User: What is the target, and where does the binder sit?

Reply: It is a cupin type-2 domain-containing protein. The site combines a helical stretch with nearby strands and loops. Every structure and outcome here is a computer prediction, with no laboratory measurement behind it.

User: The target is MKEQEIIRKGEGNSYDYSQDHCFVKLASTETNGELCIVEDTLKPGFYLPRHHHKIMTEVFYFLVGEVKLIFDDETITCKPGDTITVPPNIWHAASCEKGGKMLTIFKNGQFDLYLEKLSKMTAKEFADAELMKAISAEFDIYEE

The starting 67-residue minibinder is NKTLPEALAMLGEVIEYSIESIEEALEEVKKASGKNKEKAEKRYRKKIKDGPKQVEKFKRIFLPPDQ

The predicted pose of the binder on its target:
Amino acid sequence: MKEQEIIRKGEGNSYDYSQDHCFVKLASTETNGELCIVEDTLKPGFYLPRHHHKIMTEVFYFLVGEVKLIFDDETITCKPGDTITVPPNIWHAASCEKGGKMLTIFKNGQFDLYLEKLSKMTAKEFADAELMKAISAEFDIYEE
Amino acid sequence: NKTLPEALAMLGEVIEYSIESIEEALEEVKKASGKNKEKAEKRYRKKIKDGPKQVEKFKRIFLPPDQ
């Protein structure tokens, strides 16, 4: 990145999933894999199952609504303006009953490329649990 | 970015591939003998567990929740 760049509101590569919509606001390729920023608009009933990262640090900045971050030993209700940092090796899940919006900032990870991979997977690939596990691990995502 | 009909068609394919995977693993059990049979049986049990898991994951990502 040789100069300042702007991604305006409503711009950026986007992924519309059943539970949420993602805008990529800083692509990991722009930062040599060091930083990625995703704006995540959560639909009512949003639930992301328990997982962790071995390399990535996740930072959440909450913009709209209430989001629960679920850890093995506690659940934290996060509100607009709150920030929570989830370091590597910390298992977490997330839920958002009424909908909301947050930024997710990934240090040392390419989560935007995982979103792209997910969007392009074939049914045969998706049905293959070992392949899915390997692909997720390639992007530093470890699930139960 | 899938339409609902596209997501439902793909779900059907995910289910079909999962079933095929289970059937293939079962055939390997039938062909195996000795300690290779024990390993084949373990893979078969894993495929049975994995199939529904991948189907539920697909539904969570690409299909609206049941109402």
């Amino acid at each position: 990145m040789k100069e300042q760049e702007i991604i305006r509101k409503g711009e950026g590569n986007s992924y519309d999933y059943s539970q949420d919509h993602c805008f990529v606001k800083l692509a990991s390729t722009e930062t040599n894999g060091e930083l990625c920023i995703v704006e995540d608009t959560l639909k009512p009933g949003f639930y992301l199952p328990r997982h962790h990262h071995k390399i990535m640090t996740e930072v959440f900045y909450f913009l709209v609504g209430e989001v629960k971050l679920i850890f093995d030993d506690e659940t934290i209700t996060c509100k607009p303006g709150d920030t929570i940092t989830v370091p590597p090796n910390i298992w977490h899940a997330a839920s958002c009953e009424k909908g909301g919006k947050m930024l997710t900032i990934f240090k040392n990870g390419q989560f935007d490329l995982y979103l792209e991979k997910l969007s392009k997977m074939t049914a045969k690939e998706f049905a293959d649990a070992e392949l899915m596990k390997a692909i997720s691990a390639e992007f530093d995502i470890y699930e139960e | 970015n899938k339409t609902l009909p596209e997501a439902l068609a793909m779900l059907g394919e995910v289910i079909e591939y999962s079933i095929e995977s289970i059937e293939e693993a079962l055939e390997e059990v039938k062909k195996a003998s000795g300690k290779n049979k024990e390993k084949a049986e373990k893979r078969y049990r894993k495929k049975i567990k994995d199939g529904p898991k991948q189907v539920e994951k697909f539904k969570r990502i690409f299909l609206p929740p049941d109402q």

The first trial mutates the binder with S18V and F62Y. Its S18 grazes target A127, while F62 packs against target Y17 and F126. What happens?

Reply: The pair is predicted to strengthen binding, and this design becomes the parent for further mutations. V18 packs on A127, plausibly because valine suits a small nonpolar patch. Y62 keeps target Y17 but leaves F126.

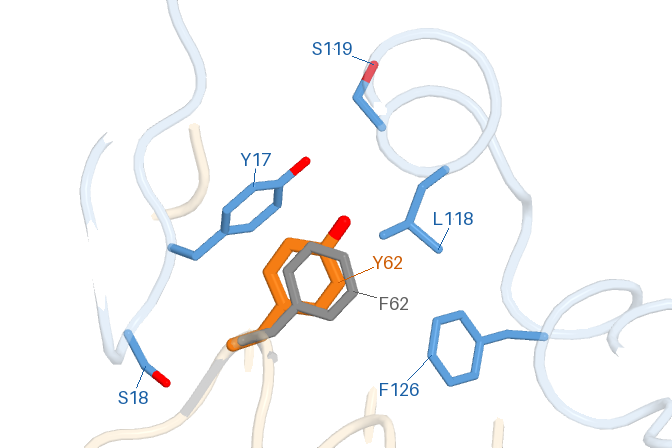
F62Y near target Y17 and F126, with the old side chain gray, the new one orange and target residues blue. Only one of the repeated predictions is pictured each time, with dashes for its possible hydrogen bonds; some don't hold up in repeat predictions, and the text doesn't count them.

User: What about Y17P and Q54F? Binder Y17 rests on target A123 and K124; Q54 hydrogen-bonds to the F126 backbone and touches A127, A129 and M132.

Reply: They come out far behind in the prediction, with no reliable pose. Proline may disrupt the first helix, and phenylalanine cannot make glutamine's hydrogen bond.

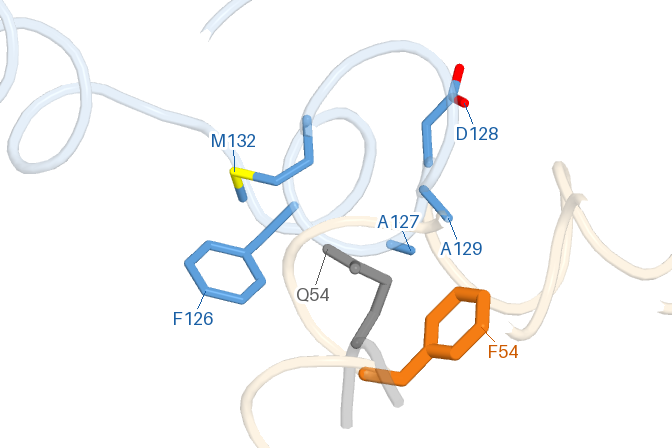
Q54F overlaid on the parent's pose, near target F126, A127 and A129.

User: And E13K with V14L? Both original residues touch target A123, and V14 also meets A127.

Reply: These are expected to hurt badly. K13 only skims A123, L14 trades A123 for F126, and binder Q54 loses A127. The larger leucine may disturb the close fit.

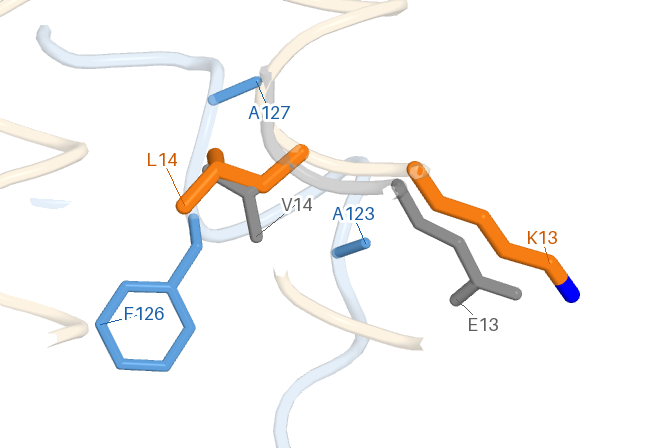
V14L and E13K beside target A123, F126 and A127.

User: Next are E16P, V18S and G51A. Of these, only V18 steadily touches the target, at A127.

Reply: Predicted binding weakens sharply, and the placement is uncertain. Serine undoes the valine substitution, but a mid-helix proline could also be responsible.

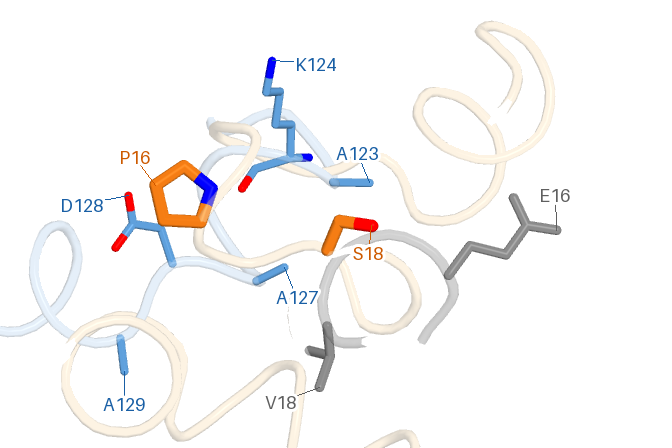
V18S and E16P overlaid on the parent's pose, near target K124 and A127.

User: How about K57F and F58N? Both original residues pack on target F126, and K57 forms a salt bridge with E143.

Reply: The prediction puts them far behind, without a dependable pose. Removing both the positive charge and the ring at 58 probably costs two kinds of contact.

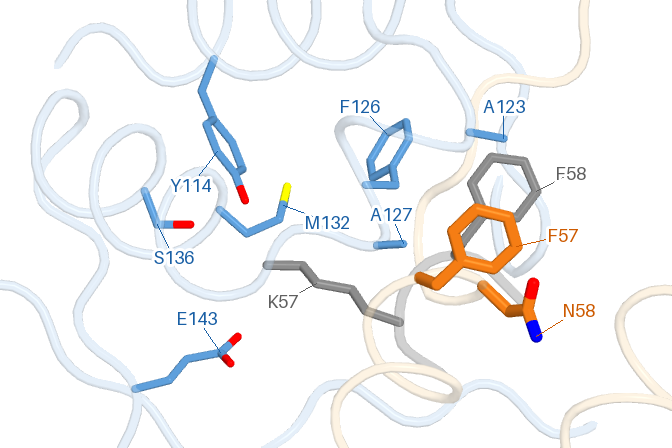
K57F and F58N near target F126, M132 and E143.

User: What of K57Q, R60T and Y62F? K57 meets target F126 and E143; R60 touches Q19 and P49 and hydrogen-bonds through its backbone to target S18; Y62 lies against target Y17.

Reply: Together they are expected to hurt greatly. F62 regains F126, but Q57 merely brushes M132, and T60 keeps only the backbone bond. The lost salt bridge and arginine's lost reach are plausible causes.

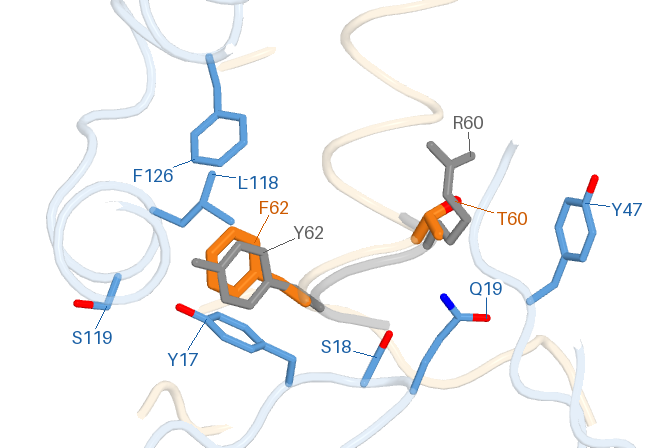
Y62F and R60T near target Y17, S18, Q19 and F126.

User: Now E13F, V14F and Q54V. E13 and V14 cover target A123; V14 and Q54 share A127, and Q54 bonds to F126's backbone.

Reply: This variant falls far behind in the prediction, with no trustworthy placement. Two rings may crowd the alanines, while valine removes a hydrogen-bonding side chain.

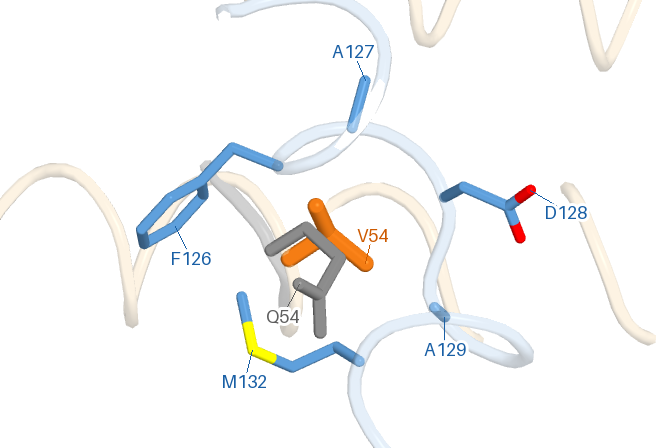
Q54V overlaid on the parent's pose, near target F126, A127 and A129.

User: And V18F, K57H and P64R? V18 packs on target A127, K57 meets F126 and E143, and P64 grazes target S18.

Reply: Much weaker binding is predicted, and no clear pose emerges. Phenylalanine may be too bulky, and histidine is shorter than lyside-chain partners such as lysine and usually uncharged.

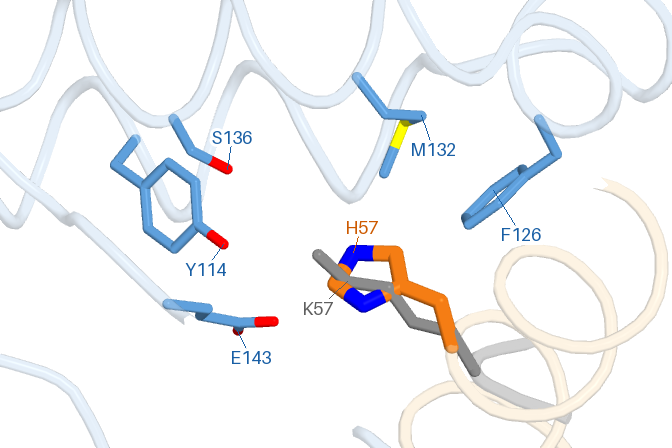
K57H near target F126, M132 and E143.

User: What about E13M, Y17P and Y62L? Binder E13 and Y17 touch target A123, Y17 also touches K124, and Y62 meets the target's Y17.

Reply: They are expected to hurt severely, leaving the pose unresolved. Proline at 17 is again suspect, though it is never tested alone.

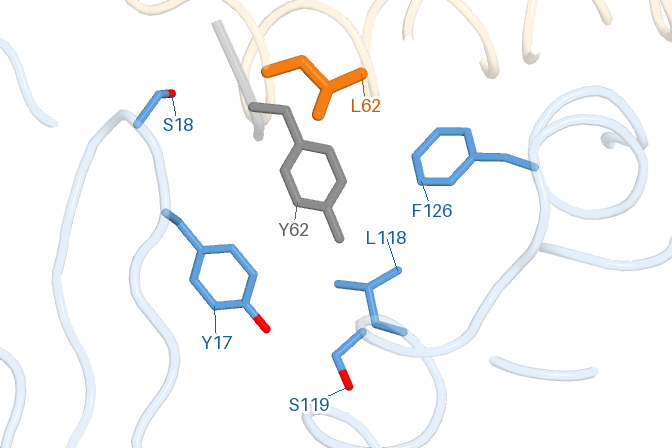
Y62L overlaid on the parent's pose, near target Y17 and F126.

User: Next come N36S and P52Y, at binder positions with no steady target contact.

Reply: This design comes out ahead in the prediction and becomes the parent. Neither new residue touches the target steadily, but binder K53 gains a hydrogen bond to target E144's backbone, and K57 packs on M132. Removing proline may regularize the second helix.

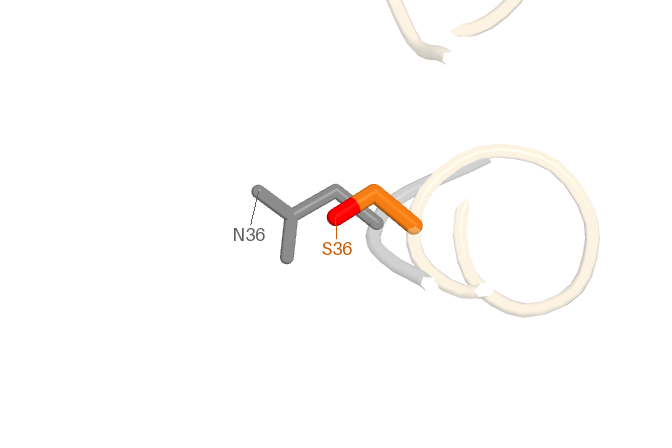
N36S, with the old binder overlaid on the new pose and no target residue nearby.

User: And V14A, F58Y and L63A? V14 contacts target A123 and A127, F58 contacts F126, and L63's backbone bonds to target S18.

Reply: The prediction places these far behind the parent and cannot settle on a pose. Alanine may leave a gap at 14, and tyrosine's hydroxyl may suit the nonpolar contact poorly.

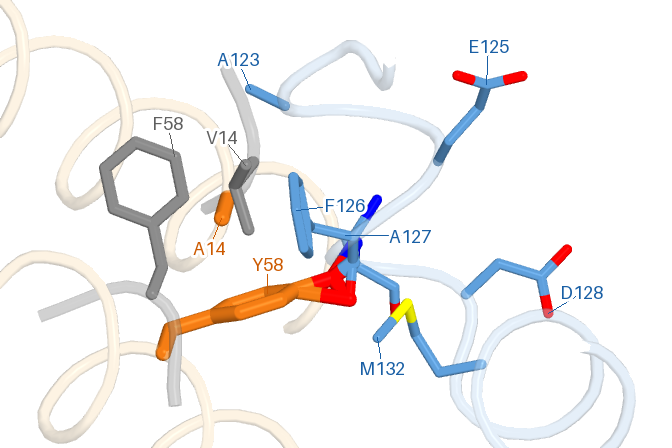
F58Y and V14A near target A123, F126 and A127.

User: What about V14E and V18I? Both valines rest on target A127, and V14 also on A123.

Reply: They are predicted to weaken binding greatly, with no credible pose. Burying a charge against alanines seems likelier to matter than isoleucine's extra carbon.

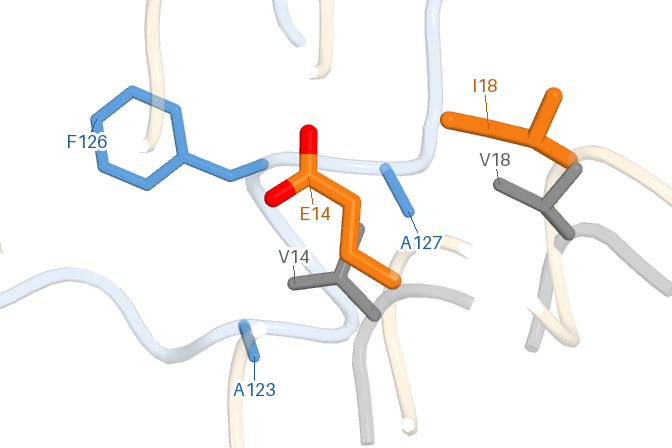
V14E and V18I beside target A123, F126 and A127.

User: How do Y17W and L63Y fare? Binder Y17 packs on target A123 and K124, and L63 makes that backbone bond to S18.

Reply: They come out behind in the prediction. W17 keeps both contacts, whereas Y63 hardly reaches target S18, so the lost bond may explain it.

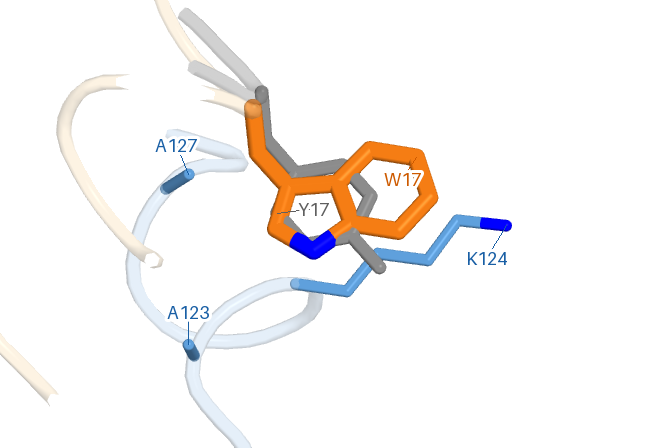
Y17W beside target A123, K124 and A127.

User: And Q54N with K57R? Q54 bonds to target F126 and packs on A127, A129 and M132; K57 meets F126, M132 and E143.

Reply: Though conservative, the pair is expected to hurt substantially. R57 retains lysine's contacts. N54 bonds to the backbones of F126 and A127 but stops packing on A127 and M132, suggesting that glutamine's length matters.

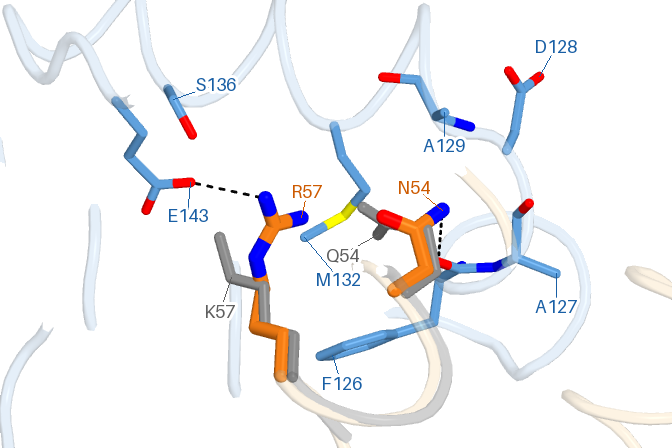
Q54N and K57R near target F126, A127, M132 and E143.

User: What of L11Y, K31N and E41I? None of these binder positions steadily contacts the target.

Reply: They are expected to help, and all three pass into the new parent. The new residues also lack steady target contacts, so the interface does not explain the gain.

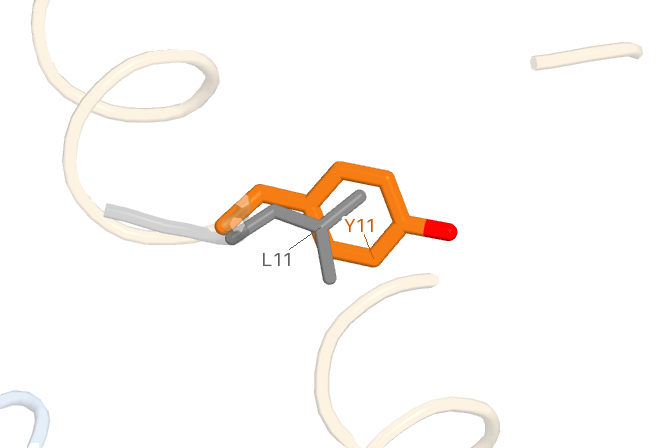
L11Y, with no target residue nearby.

User: And Y17W with F58Y? Binder Y17 lies on target A123 and K124, and F58 on F126.

Reply: Predicted binding drops steeply. Both new rings keep their partners, but binder K57 and I61 lose F126 as M10 and Y62 gain it, and E13 loses A123. The added hydroxyl may shift the packing around F126, though neither mutation is isolated.

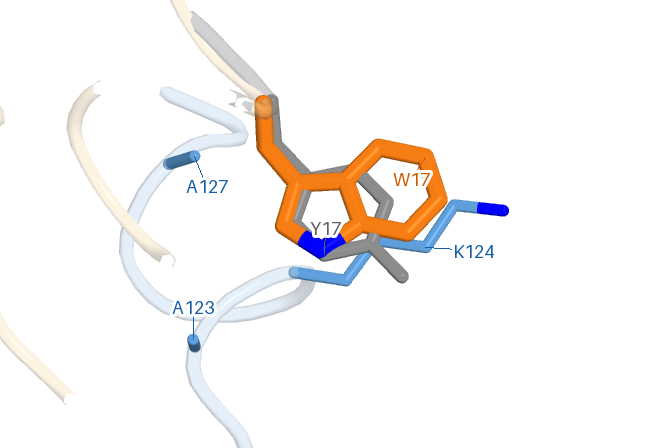
Y17W next to target A123, K124 and A127.

User: Which design is best overall?

Reply: The one carrying L11Y, S18V, K31N, N36S, E41I, P52Y and F62Y. It comes out far ahead of the start in the prediction, with a confidently modelled interface.

Its sequence is NKTLPEALAMYGEVIEYVIESIEEALEEVKNASGKSKEKAIKRYRKKIKDGYKQVEKFKRIYLPPDQ

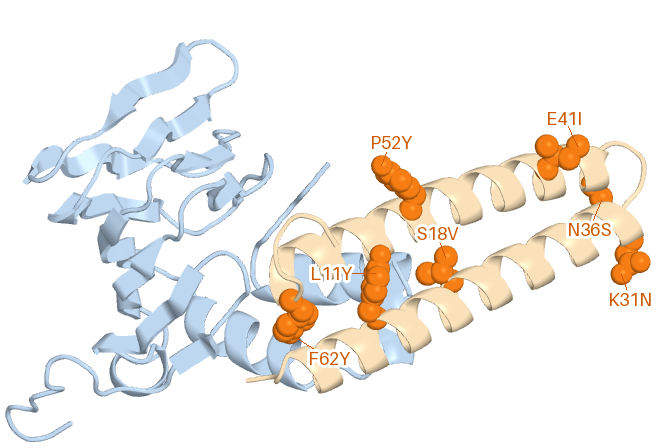
The final complex, target pale blue and binder pale orange, with side chains that differ from the start as orange spheres.

User: So what does this target want from a binder?

Reply: The predictions favor compact valines at binder positions 14 and 18 against target A123 and A127, with binder Y17 over A123 and K124. Around target F126, they favor Q54 for its reach and hydrogen bond, F58 and I61 for nonpolar packing, and K57, which also pairs with target E143. Binder Y62 rests on target Y17, while the backbone at 60, 61 and 63 bonds to target S18.

Because the mutations come in groups, individual preferences remain inferences. The predictions argue against helical prolines, extra bulk or charge at 14, a shorter side chain at 54, a neutral one at 57, and added polarity at 58.